Mutational analysis of a minibinder against glutaredoxin-related protein

Target, glutaredoxin-related protein: MYTIYGYLPEVQKCINCDSAKRLCTAKGKEFKFISIASGVNENGPIWTPEFHSLLAKLGKTSPAGISLPVIFKGETLIGGFHELRQDIALSK

Starting minibinder: DIREIIKIAEEMLKDVDDILIELEDIIEENEGTEEGEEAKRILRTISRFRERLDAEYEFLQWIARKAA

All structures and effects on binding described here are computed predictions rather than measurements.

(1) L13F+E24D+S47E+D54K is predicted to strengthen binding and becomes the parent sequence, the best design so far, on which new variants are built and against which they are compared. In the binder's first helix, F13 keeps the contact with target I15, and D24 releases target K27 but still pairs with target R85. In the second, E47 adds a salt bridge to that arginine, plausibly helping, while K54 touches target N16 without the former hydrogen bond.

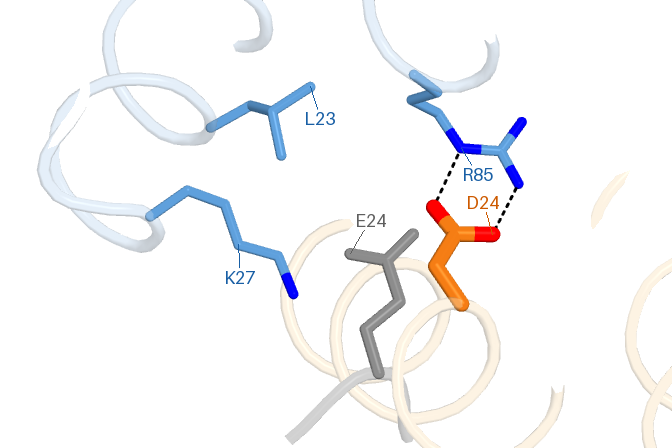
E24D beside target L23, K27 and R85, with the old side chain gray, the new one orange and target residues blue. Throughout, dashed lines are the polar contacts of just the one model drawn; the discussion ignores those that don't recur across predictions.

(2) I21F+E28A+E58Y comes out ahead in the prediction and is carried forward. Where I21 touched target L23, the larger F21 also reaches target R22 and F81. Y58, at a previously unengaged position, lies against target K13 and I15 and hydrogen-bonds to the latter's backbone. Position 28 shifts from target K92 to A89. Either ring may help by burying nonpolar surface.

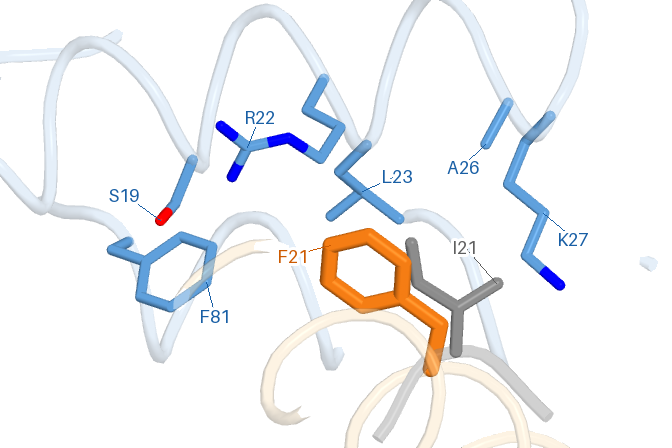
I21F among target S19, R22, L23, A26, K27 and F81.

(3) Q61D+A67L is predicted to be beneficial, and both mutations are kept. D61 only grazes target K13, against which Q61 rested, while binder E10 regains a salt bridge to that lysine. L67 has no lasting target contact. Better charge matching around the lysine is one possible explanation.

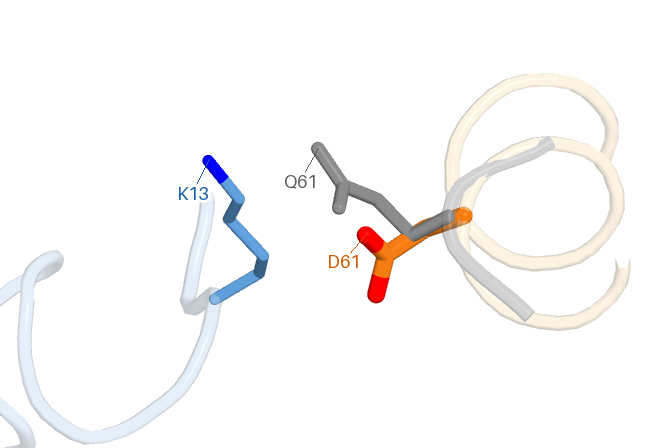
Q61D next to target K13.

(4) F21V+E29F+L43F+Y57R scores far below the parent sequence, and no reliable complex is modelled. The mutations remove the rings that covered target R22, L23 and F81 (binder F21) and target K13 and I15 (binder Y57), along with E29's salt bridge to target K92. Any of these losses could contribute.

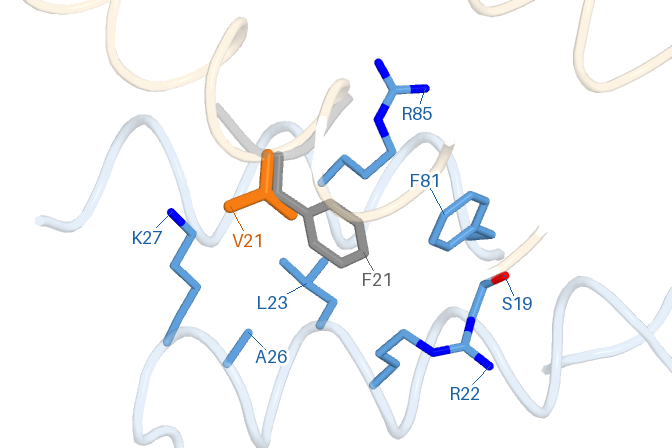
F21V overlaid on the parent pose, near target R22, L23 and F81.

(5) D24Y+L43Y+R50T is predicted to diminish binding sharply. Both tyrosines contact target R85, but D24's salt bridge to it is gone. The short T50 loses R50's hydrogen bonds to target N16 and S19 and its packing against target F81. The new aromatic contacts apparently cannot compensate.

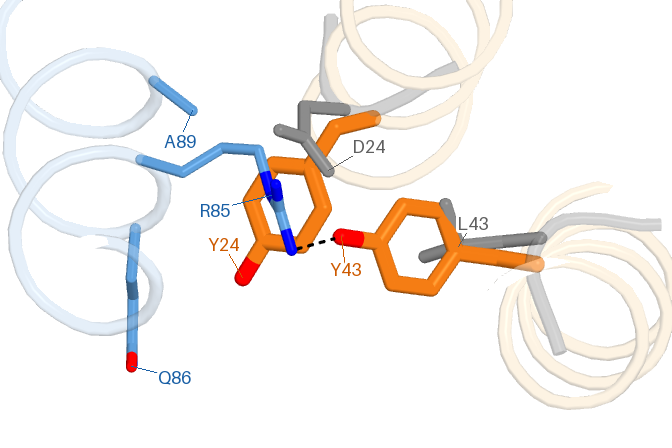
D24Y+L43Y with target R85, Q86 and A89.

(6) E4R+I5T+I8T+E38T scores above the parent sequence and replaces it. None of these positions consistently touches the target, before or after mutation. Binder D25 gains a salt bridge to target K92, but the contacts offer no direct explanation.

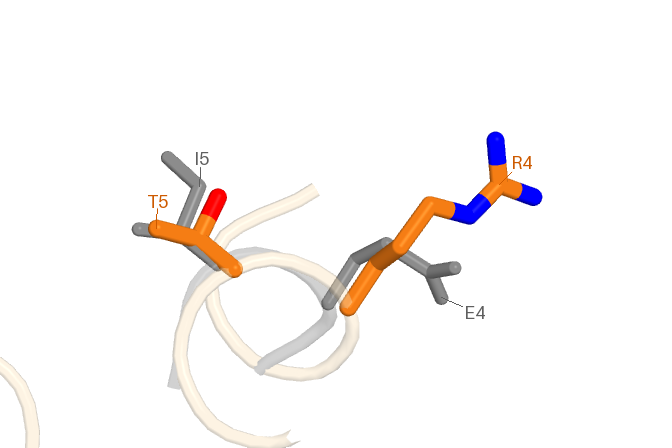
E4R+I5T, with no target residue close enough to draw.

(7) F21E+A28Y+Y57V is predicted to weaken binding. E21 pairs with target K27 and still touches target L23, but gives up target R22 and F81. V57 no longer reaches target I15, and position 28 moves from target A89 to L90 and K92. The lost packing probably outweighs the new salt bridge.

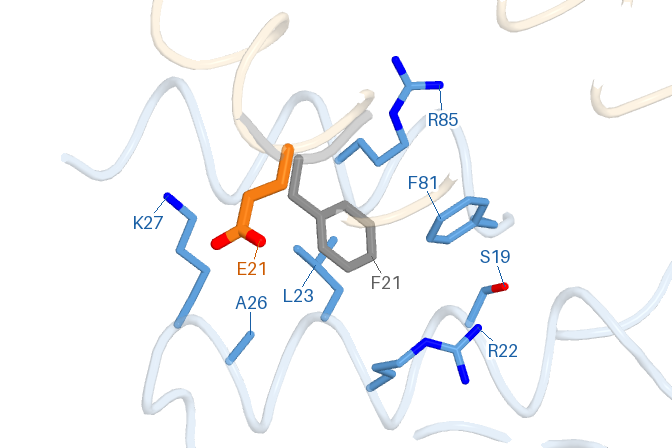
F21E near target R22, L23, K27 and F81.

(8) With F13M+D25V+A28H+Y57D, the binder comes out behind in the prediction. M13 and D57 preserve contact with target I15, D57 pairs with target K13, and H28 meets target L90. However, V25 forfeits the salt bridges to target K27 and K92, and binder F21 slips off target R22 and F81, either of which may be costly.

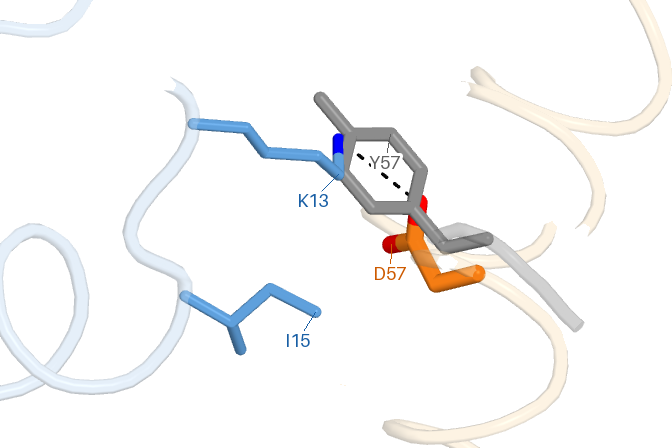
Y57D beside target K13 and I15.

(9) K14T+D17Q+D24E is predicted to be strongly deleterious. Q17 hydrogen-bonds to target S19 and R22 but, being neutral, cannot replace D17's salt bridge to the arginine. T14 scarcely reaches that arginine, and binder F21 leaves it. Since E24 still pairs with target R85, a looser hold on target R22 seems the likelier cause.

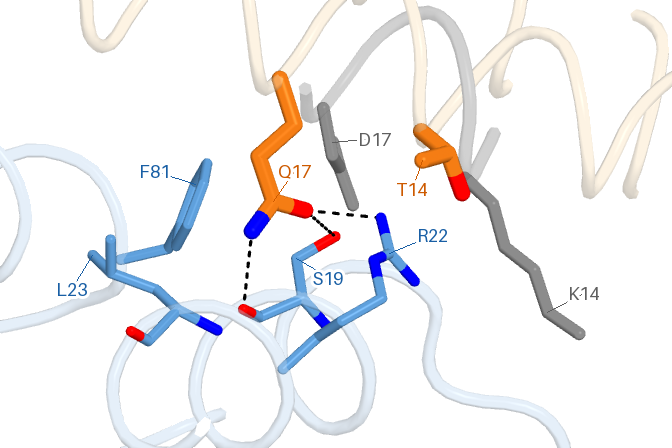
K14T+D17Q with target S19, R22, L23 and F81.

(10) D1S+E37R+A55R+K66Q is predicted to boost binding and is adopted as the parent sequence. The mutations lie at the N terminus and along the second helix, and neither the old nor the new residues make stable target contacts. The contacts do not explain the gain.

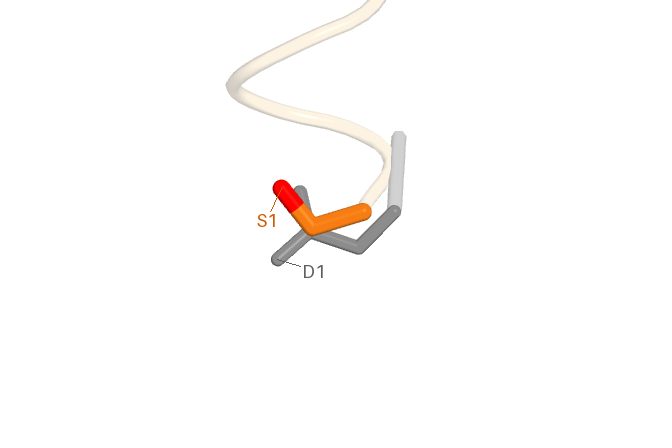
D1S, with no target residue within drawing distance.

(11) D25V+E47W+K54M+Y58W scores below its parent. The salt bridges from D25 and E47 to target K27 and R85 disappear. M54 stays on target I15, but W58 loses both the packing and the backbone hydrogen bond that Y58 made there. As in variant 8, which shares D25V, binder F21 leaves target R22 and F81, hinting that D25 helps position it.

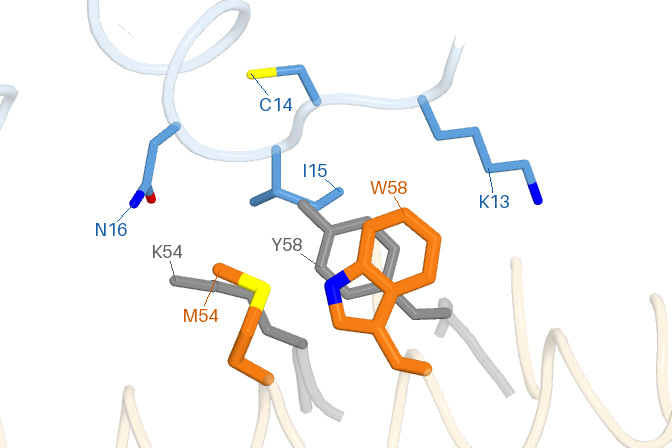
K54M+Y58W alongside target K13, C14, I15 and N16.

(12) L20I+N30Y+E47L+K54E is predicted to be roughly neutral, so the parent sequence stands. I20 rests on target R85 as leucine did, and Y30, in the loop, stays clear of the target. L47 loses the salt bridge to target R85, and E54 loses contact with target I15. Both interactions appear dispensable, unless the accompanying mutations offset their loss.

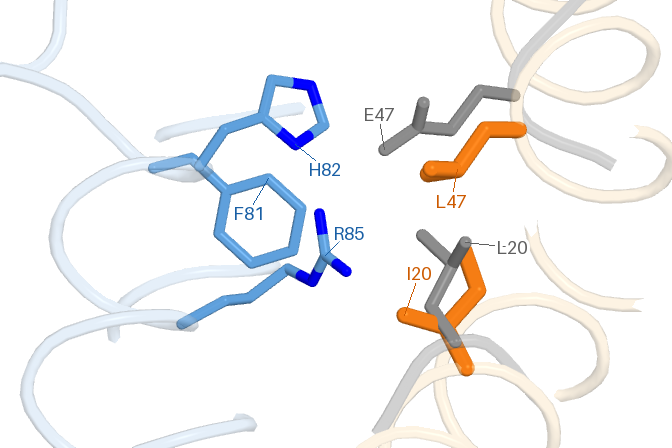
L20I+E47L near target F81, H82 and R85.

(13) F13Y+D24N+R50A falls far behind in the prediction. Y13 remains against target I15, but N24 offers target R85 a hydrogen bond in place of a salt bridge, and A50 reaches none of target N16, S19 and F81. Variant 5 also replaces both D24 and R50, suggesting that at least one matters greatly.

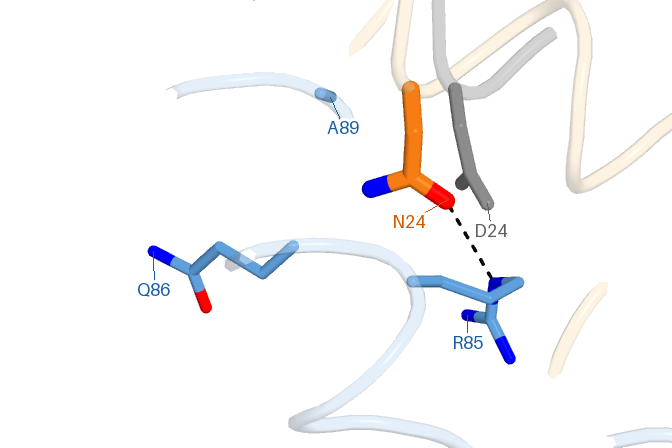
D24N beside target R85, Q86 and A89.

(14) L20P+D25A+Y58L is predicted to weaken binding greatly, leaving the binder without a dependable placement. Proline probably distorts the first helix where it faces target R85. In addition, alanine cannot pair with target K27, and leucine lacks the hydroxyl with which tyrosine can bond to the backbone of target I15.

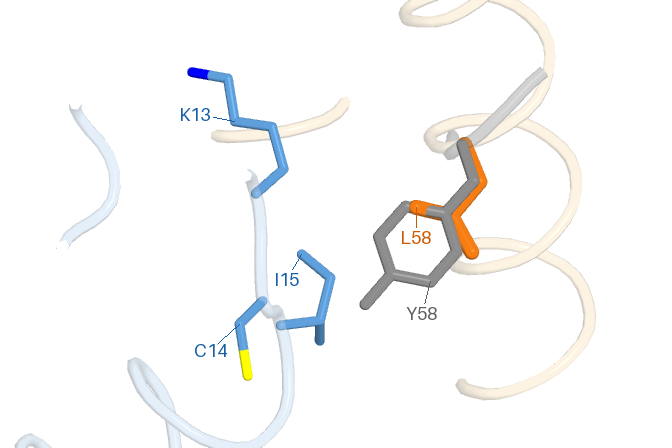
Y58L superimposed on the parent pose, with target K13, C14 and I15.

(15) F13R+L20M+Y58L+D61I scores far below the parent sequence, and its bound orientation is uncertain. In the parent, F13 and Y58 both cover target I15, D61 touches target K13, and L20 touches target R85. Removing both rings and putting a charge beside the nonpolar target I15 plausibly disrupts that patch.

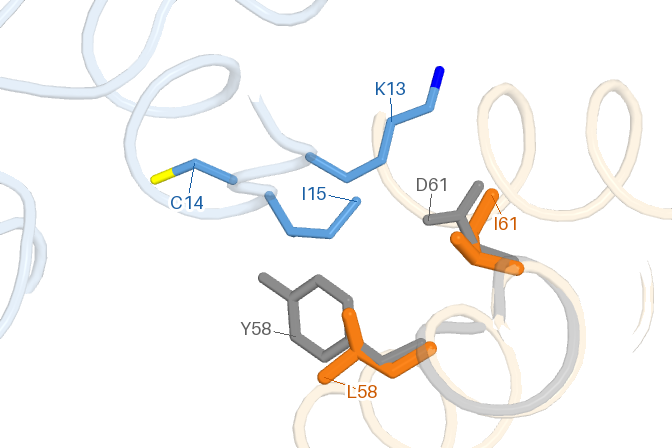
Y58L+D61I placed on the parent pose, near target K13, C14 and I15.

(16) For D17Q+L20W+L43W+Y57F, predicted binding is greatly diminished. Both tryptophans lie against target R85, while binder E47 loses its salt bridge there, perhaps through crowding. F57 keeps target I15 but not K13. As in variant 9, Q17 bonds to target S19 but lacks the salt bridge to target R22, which binder F21 also leaves.

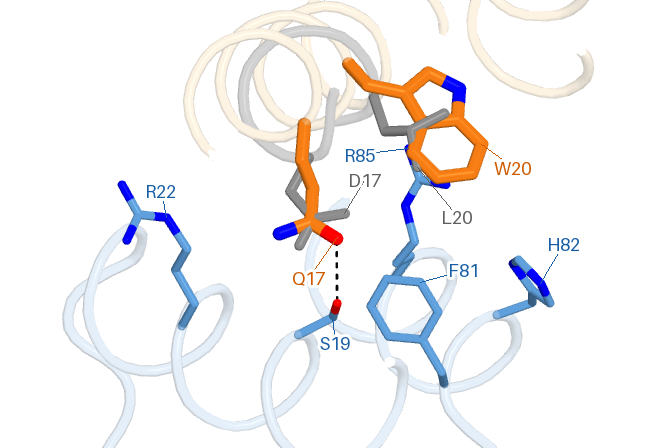
D17Q+L20W among target S19, R22, F81, H82 and R85.

(17) D17K+Y57Q is predicted to be highly deleterious and yields no trustworthy arrangement of the complex. K17 puts a positive charge where aspartate paired with target R22, so repulsion is likely. Q57 also removes a ring from target K13 and I15, and the effects cannot be separated.

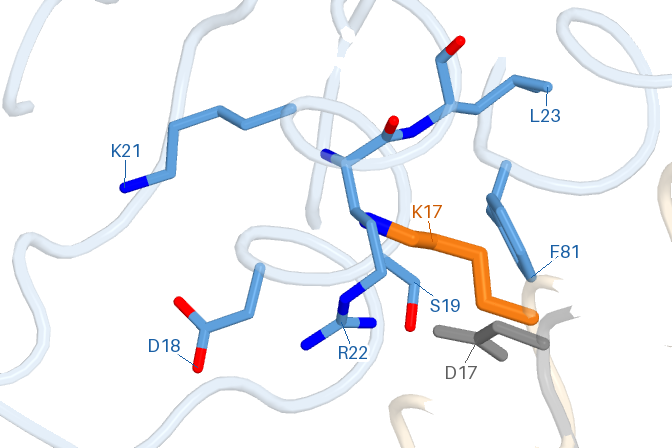
D17K overlaid on the parent pose, near target S19, R22 and F81.

The best design is variant 10, which accumulates the mutations of variants 1, 2, 3, 6 and 10. Its interface is modelled with confidence, and it comes out far ahead of the starting minibinder in the prediction.

Final sequence: SIRRTIKTAEEMFKDVDDILFELDDIIAENEGTEEGRTAKRILRTIERFRERLKREYYFLDWIARQLA

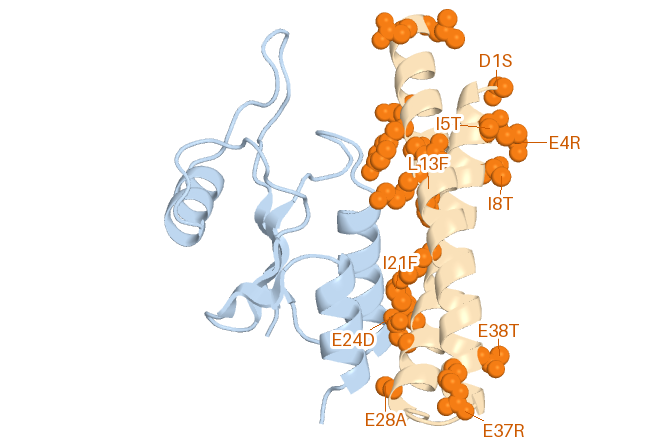
The final complex, with the target pale blue, the binder pale orange and side chains that differ from the start as orange spheres.

The predictions favor a binder that meets this target's basic residues with acids and its nonpolar patches with aromatic rings, although no mutation is tested alone. On the first helix, they favor D17 against target S19 and R22, D24 against target R85, and D25 against target K27. F21 covers target R22, L23 and F81, and position 20 accepts leucine or isoleucine. F13, Y57 and Y58 surround target I15, with Y58 also bonding to its backbone, while the long, hydrogen-bonding R50 spans target N16, S19 and F81. Binder positions 47 and 54 appear more tolerant.

The predictions disfavor variants that neutralize or reverse the charge at binder position 17, remove the acid at 24 while shortening R50, remove the acid at 25, strip the rings from 21, 57 or 58, or put proline in the first helix. Extra aromatic bulk around target R85 shows no predicted benefit in the combinations tried.